Q: What chemical problem does this site on the CBM11 domain-containing protein from Haliscomenobacter pose?

A: A binder has to cover aromatic and aliphatic side chains spread over strands and loops, while satisfying the charges and backbone groups between them, which otherwise pair with water. The structures and binding outcomes discussed here are all computed, not measured.

Q: The target sequence is: MSKFNYSILVLGITLGLGLWSCGGNSSAKKSENVFLNDFETLYGFNDKVDKGKAYSGECYYTIDSTIEYSTGFIKKFGKISSKKYSKVKFSAFVLLPSVATSVDMVIQVWDAKVNPIKVLSSPISGQLGINKWVEVSLELPLANLYGPDNDVRCFFFNANRNQLFVDDFKVEFFE

The starting minibinder, 68 residues long, is: MEDEFYSGYDIAFLALVHMFAPAVSEGNEKLVEKLREEMKKLKEKGSSRVKEEAFEEFKRLVEIIREK

The predicted pose of the binder on its target:
């Protein structure tokens, strides 16, 4: 019942029962190790947001043939926390409109000299389900990658210009 | 939350900018020319959607490399 994300912004939804089973929350609440973009607030980086039957709320992000890189997360480790994290998890809910989808989840780590020192990617499989919201995730151990001036980047990569809908874009760090 | 999330235009732009410096350093003139073309197209298409921080990084790298 610690789902505060939507009830703060929406009049008459604050019932406090089991509707929300979601994790990290809206702009009204911050956590040093959890970063969530639920696409409900009109920020400049939410540039491909549509309104409709989203996983959460009313809005979702659209990847289509016009873009190769989705909205993404970038942060230097030293700007996240004074803690040294051992793992990062990138997750989201996605909706695939067809089995012929070739969109990758990507986690990268870049050093202070702007070199990519780690690239991990995983294609999203149509076998997870079509025309329904399913959760996808990718994890990266940070041992030997951690440095305060290194940054981690998380995004979807759409080299083949396919379509994919995204909601609740989340990045979590673990000690 | 706002300062750690970037648009798709930001992500694409930064990817190109960060490939540019090594290409110049290695003397790969063909790749440098290609990267200049792609960065220009992307900047023109997404200039109002690219975060100021991404443009500042681009300016910084161009000043370091300059010429060519």
């Amino acid at each position: 019942m610690s789902k505060f994300n939507y009830s703060i912004l929406v009049l008459g939804i604050t019932l406090g029962l089991g509707l929300w089973s979601c994790g990290g929350n809206s702009s009204a609440k911050k956590s040093e190790n959890v970063f969530l973009n639920d696409f409900e607030t009109l920020y400049g980086f939410n540039d491909k947001v549509d309104k409709g039957k989203a996983y959460s709320g009313e809005c979702y992000y659209t990847i289509d043939s016009t873009i190769e890189y989705s909205t993404g997360f970038i942060k230097k480790f030293g700007k996240i926390s004074s803690k040294k994290y051992s793992k990062v998890k990138f997750s989201a809910f996605v909706l695939l409109p067809s089995v012929a989808t070739s969109v990758d989840m990507v986690i990268q780590v870049w050093d202070a000299k702007v070199n990519p020192i780690k690239v991990l990617s995983s294609p999203i499989s149509g076998q997870l389900g079509i025309n329904k919201w399913v959760e996808v995730s990718l994890e990266l151990p940070l041992a030997n990658l951690y440095g305060p001036d290194n940054d981690v980047r998380c995004f979807f990569f759409n080299a083949n210009r396919n379509q994919l809908f995204v909601d609740d874009f989340k990045v979590e760090f673990f000690e | 939350m706002e300062d750690e999330f970037y648009s798709g235009y930001d992500i694409a732009f930064l990817a190109l900018v960060h490939m540019f410096a090594p290409a110049v350093s290695e003397g790969n003139e063909k790749l440098v020319e290609k990267l200049r073309e792609e960065m220009k197209k992307l900047k023109e298409k997404g200039s109002s959607r690219v975060k100021e921080e991404a443009f500042e990084e681009f300016k910084r790298l161009v000043e370091i490399i300059r010429e060519k």

How do they meet?

A: In the binder's opening loop, Phe5 sits in a largely hydrophobic patch, while Glu4 and Tyr6 form backbone hydrogen bonds with target Ile74 and Gly72. In its first helix, Ile11, Ala12 and Ala15 lie against target Tyr69, and His18 meets target Trp110.

Q: What does Phe5Trp/Glu38Arg do?

A: This mutant is predicted to bind more tightly and becomes the current lead. Trp5 keeps the contacts with target Phe35, Leu36, Asn37, Phe73 and Phe169, and trades Phe45 for Tyr43 and Gly72. In the second helix, where Glu38 has no lasting partner, Arg38 forms a salt bridge with target Glu68. The broader ring, the complementary charge or both could explain the gain.

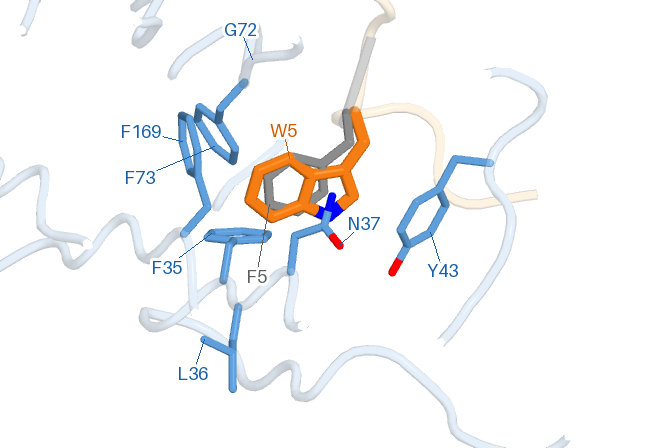
Phe5Trp, with the old side chain in gray, the new in orange, and target residues including Phe35, Phe73 and Phe169 in blue. In every panel, a dashed line is a polar contact in that particular model; a bond that most other predictions lack is treated as absent in the text.

Q: How does Ser7Gly/Ala15Gly compare with that lead?

A: It is a poorer predicted binder. Ser7, in the loop, rests on target Phe45, which Gly7 only brushes, and Gly15 loses target Tyr69. New backbone hydrogen bonds reach target Asn46 and Asp47, but binder Tyr9 loses its hydrogen bond to Asp47. Glycine probably costs both packing and rigidity.

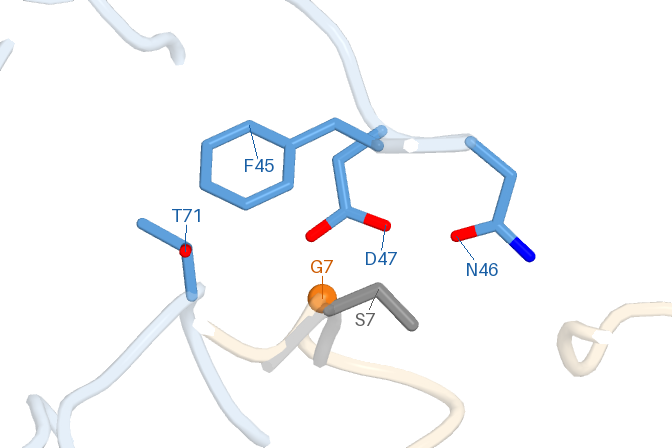
Ser7Gly with target Phe45, Asn46, Asp47 and Thr71.

Q: And Glu2Asp/Tyr6Gln?

A: By the model, it is far less likely to bind. The shorter Asp2 loses Glu2's salt bridge to target Lys30 and its contact with target Tyr43. Gln6 still meets target Gly72 and Ile74 but drops a backbone hydrogen bond to Thr71. The binder also shifts, and its His18 loses a hydrogen bond to the backbone of target Val114.

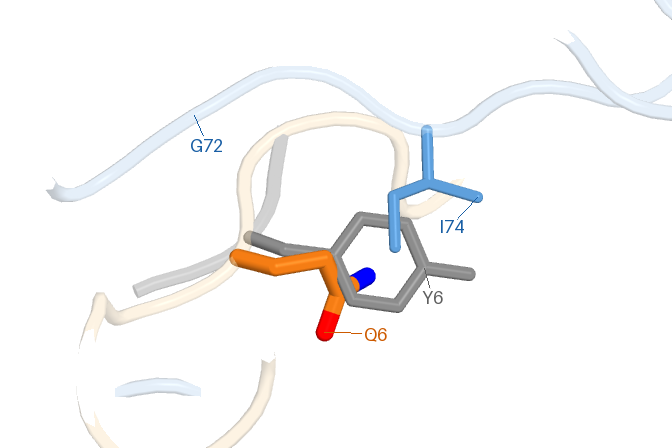
Tyr6Gln with target Gly72 and Ile74.

Q: What happens with Met1Leu/Ser7Trp?

A: Predicted binding is much weaker. In the current lead, these loop residues lie against target Tyr43 and Phe45, respectively. The mutant cannot be placed reliably, so its contacts offer no explanation. Tryptophan may simply be too bulky at position 7.

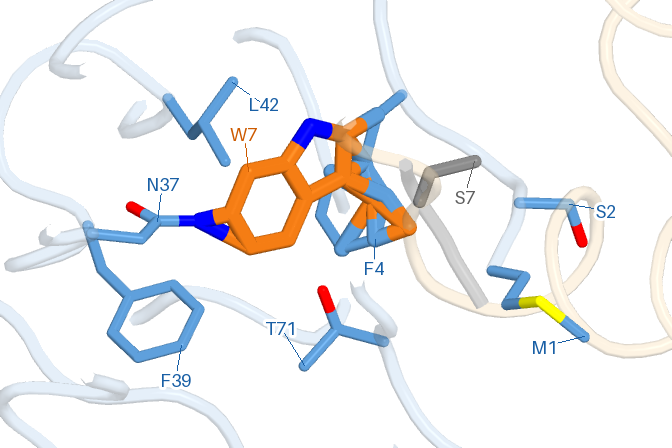
Ser7Trp with target residues including Asn37, Phe39, Leu42 and Thr71.

Q: What about Tyr9Phe/Leu14Thr, in the first helix?

A: That is a much poorer predicted binder. Tyr9 both touches and hydrogen-bonds to target Asp47, whereas Phe9, lacking the hydroxyl, holds no stable contact. Thr14 gains a hydrogen bond to target Arg153, which Leu14 only grazes, but binder Glu2 loses its salt bridge. The missing hydroxyl and threonine's poor fit to helices are both plausible costs.

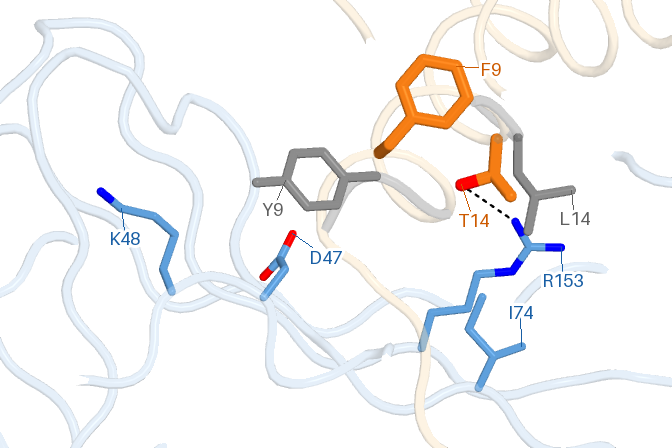
Tyr9Phe/Leu14Thr with target Asp47, Lys48, Ile74 and Arg153.

Q: In the third helix, how does Glu57Phe/Leu61Ile fare?

A: It is predicted to bind more weakly. Phe57 still touches target Val114 but cannot keep Glu57's salt bridge with target Arg153. Ile61 loses Leu61's contact with Val114, and binder His18 loses its hydrogen bond there. Charge and shape seem to matter more here than added hydrophobicity.

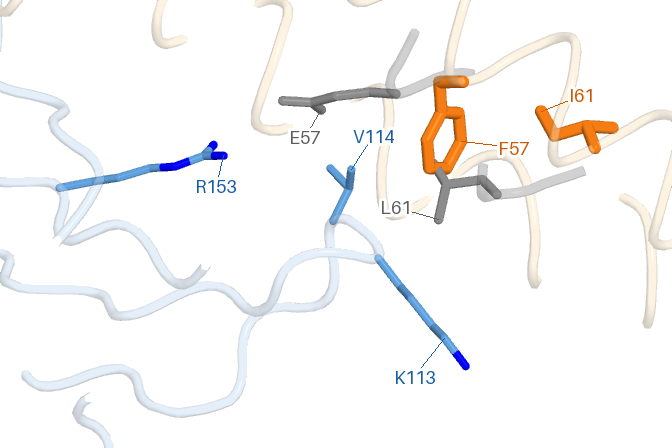
Glu57Phe/Leu61Ile with target Lys113, Val114 and Arg153.

Q: What comes of Tyr9Arg/Arg60Phe?

A: The model makes it far less likely to bind. Arg9 could in principle pair with target Asp47, yet it loses tyrosine's contacts and finds no lasting replacement. In the third helix, Arg60 hydrogen-bonds to the backbone of target Ala112 and touches Val114; Phe60, with no side-chain donor, merely skims Ala112. Binder His18 also loses its hydrogen bond.

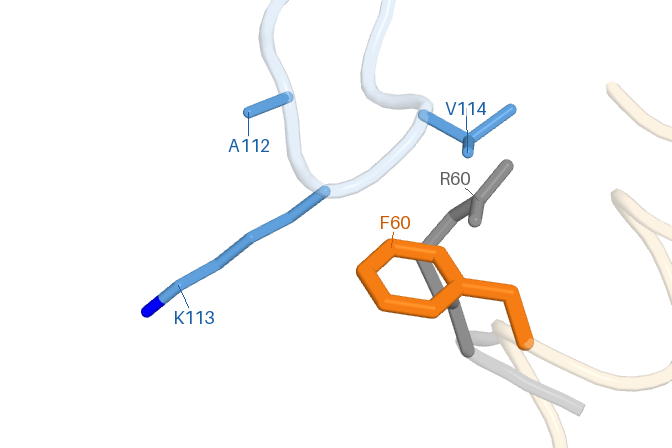
Arg60Phe with target Ala112, Lys113 and Val114.

Q: And Tyr6Met/Leu14Tyr?

A: This mutant is a poorer predicted binder. Met6 preserves Tyr6's backbone hydrogen bonds and its contact with target Ile74, while Tyr14 meets target Ile74 and Arg153 more fully than leucine does. Binder Tyr9 loses its hydrogen bond to target Asp47, but otherwise the contacts do little to explain the decline.

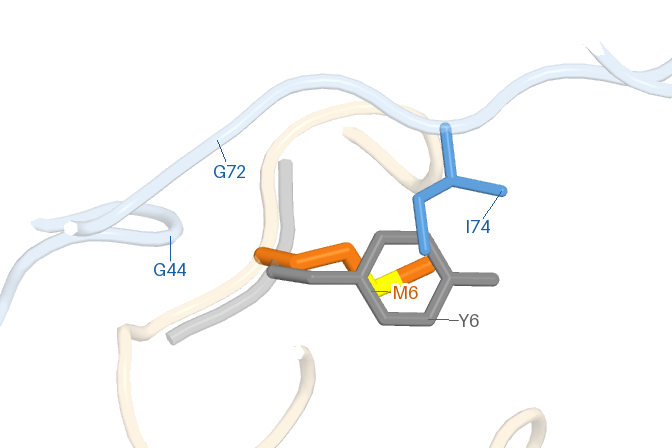
Tyr6Met with target Gly44, Gly72 and Ile74.

Q: How about Ser7Gln/Arg60Met?

A: It is expected to bind much more weakly. Gln7 leaves target Phe45 and only grazes Ser70 and Thr71. Met60 lies against target Lys113 and Val114 but lacks arginine's hydrogen bond to Ala112. The binder shifts, and its Tyr9 comes off target Asp47. Either mutation could be responsible.

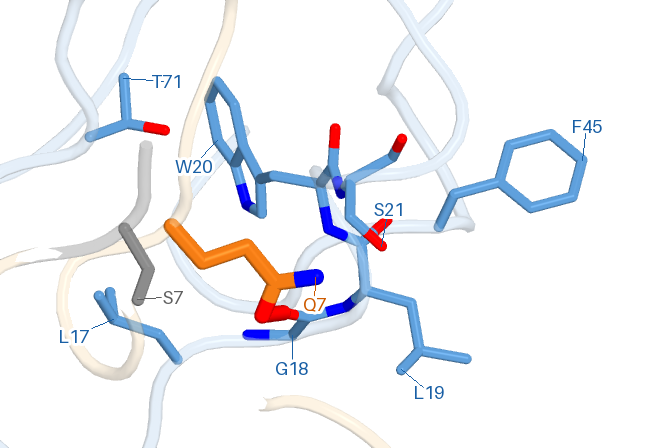
Ser7Gln with target residues including Trp20, Phe45 and Thr71.

Q: What does Met1Ser/Ile11Met do?

A: It is a better predicted binder and becomes the current lead. Position 1 exchanges its contact with target Tyr43 for a backbone hydrogen bond to target Lys30. Met11 retains target Tyr69, Gly72 and Phe155 and adds Ile74, perhaps because its longer, unbranched chain reaches further across this hydrophobic surface. Binder Glu2 loses its salt bridge, and Trp5 its contact with target Gly72. Neither mutation can be credited alone.

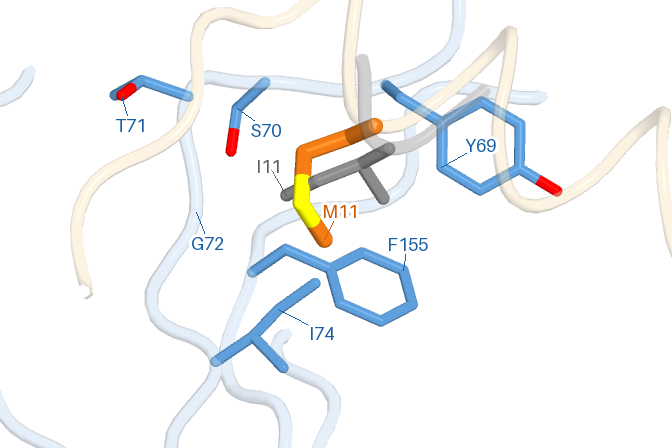
Ile11Met with target residues including Tyr69, Gly72, Ile74 and Phe155.

Q: Against that lead, how does Arg49Tyr/Arg60Trp do?

A: It is far less likely to bind, by the model. In the third helix, Tyr49 gains a contact with target Phe45 where arginine has none, but Trp60 loses both the hydrogen bond and the packing at target Ala112. Binder Leu61 and Ile65 come off target Val114, and His18's hydrogen bond goes too. These losses apparently outweigh the new aromatic contact.

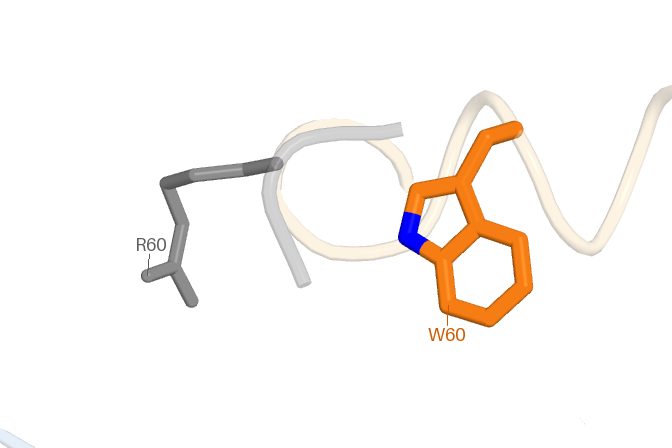
Arg60Trp, with the old binder laid onto the new pose and no target residue near enough to draw.

Q: What about Ala21Lys/Val50Glu?

A: It is a much poorer predicted binder. Neither original residue steadily touches the target. Lys21, in the first helix, just reaches target Asn115, and Glu50, in the third, finds no partner. Yet the binder shifts: His18 moves from target Val114 to Pro116, and Tyr9 leaves target Asp47. The effect may be indirect, through how the binder's helices pack together.

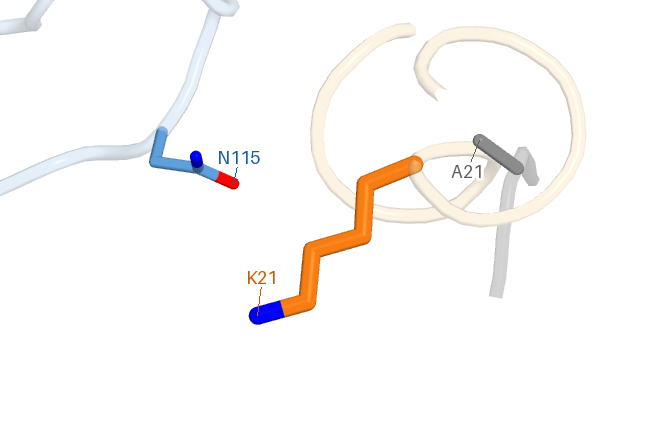
Ala21Lys with target Asn115.

Q: And Glu2Ser/His18Tyr?

A: Predicted binding is weaker. Ser2 settles against target Tyr43, which Glu2 now only brushes. Tyr18 keeps target Trp110 and adds Pro116, but loses histidine's packing and hydrogen bond at Val114. Binder Arg60 and Ile65 lose packing too, suggesting that the larger ring fits this loop less well.

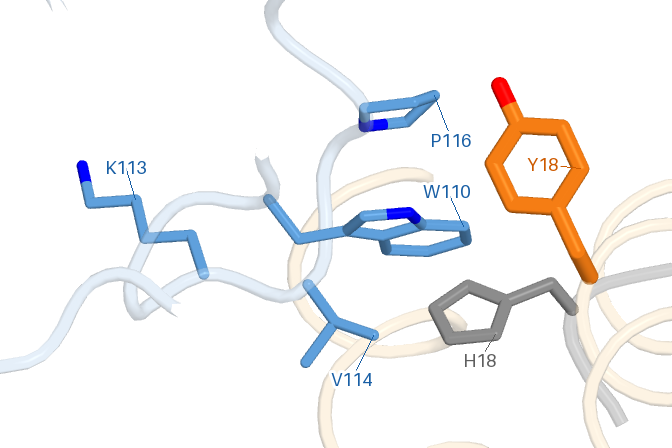
His18Tyr with target Trp110, Lys113, Val114 and Pro116.

Q: What if the pair is Asp3Glu/His18Tyr?

A: That mutant is predicted to bind much more weakly. In the loop, Glu3 keeps Asp3's salt bridge with target Lys75. Tyr18 retains only target Trp110, while binder Arg60 comes off target Ala112 and Leu61 off target Val114. The repeated disruption casts suspicion on Tyr18, though it never appears alone.

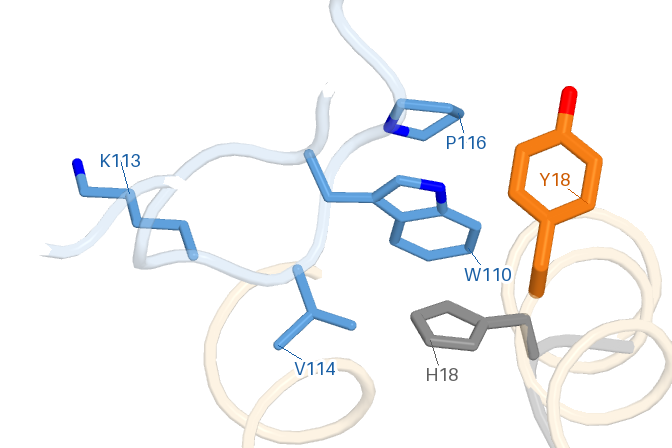
His18Tyr in this pairing, with target Trp110, Lys113, Val114 and Pro116.

Q: How does Asp3Glu/Val50Glu fare?

A: The model finds it far less likely to bind. Glu3 again keeps the salt bridge, and position 50 stays clear of the target. Binder Trp5 gains target Phe45, but Tyr9 leaves target Asp47 and His18 slips from target Val114 to Pro116. Both Val50Glu mutants share these losses, hinting that a charge there disturbs the binder's fold.

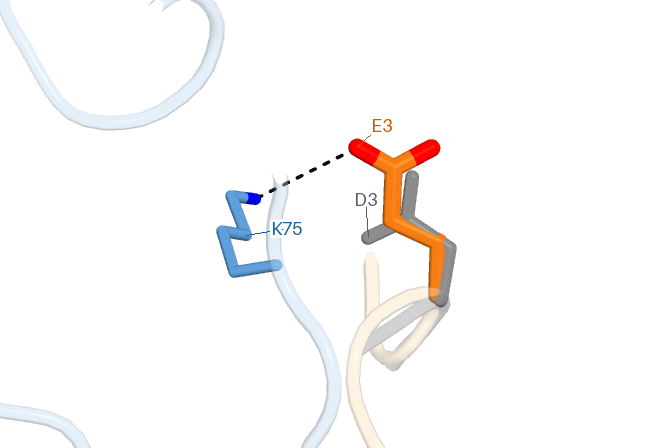
Asp3Glu with target Lys75.

Q: Which design is best overall?

A: The one carrying Met1Ser/Phe5Trp/Ile11Met/Glu38Arg. It is a far better predicted binder than the start, and its interface is modelled with confidence. Its sequence is: SEDEWYSGYDMAFLALVHMFAPAVSEGNEKLVEKLRERMKKLKEKGSSRVKEEAFEEFKRLVEIIREK

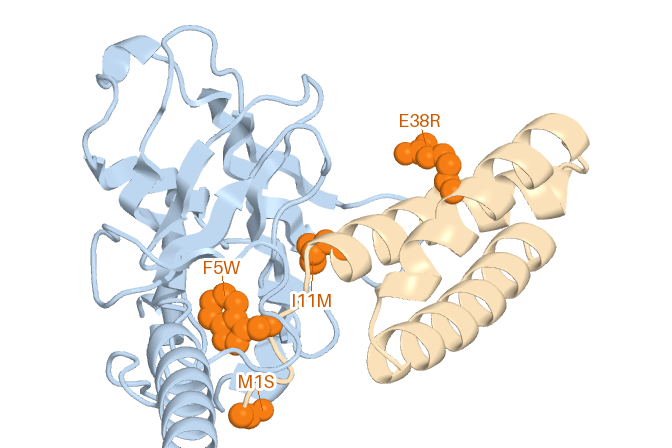
The final complex, with the target pale blue, the binder pale orange and side chains that differ from the start as orange spheres.

Q: What does this target want from a binder?

A: The predictions favor an opening loop whose backbone pairs with target Gly72 and Ile74, with acids at binder positions 3 and 4 beside target Lys75. They favor a large aromatic at 5 against target Phe35, Phe73 and Phe169, a flexible hydrophobic chain at 11 near target Tyr69 and Phe155, and a positive charge at 38 facing target Glu68. These choices, like Ser1, arrive in pairs, so their separate contributions are uncertain.

They also favor keeping binder Ser7 against target Phe45, Tyr9 against target Asp47 and Ala15 against target Tyr69. At the target's Ala112 to Val114 loop, they prefer hydrogen bonds from binder His18 and Arg60, with aliphatic packing from Leu61 and Ile65. With the same caution about pairs, they argue against glycine or bulky residues at 7, tyrosine at 18, hydrophobic replacements at 57 or 60, and glutamate at 50, even though that position lies outside the interface.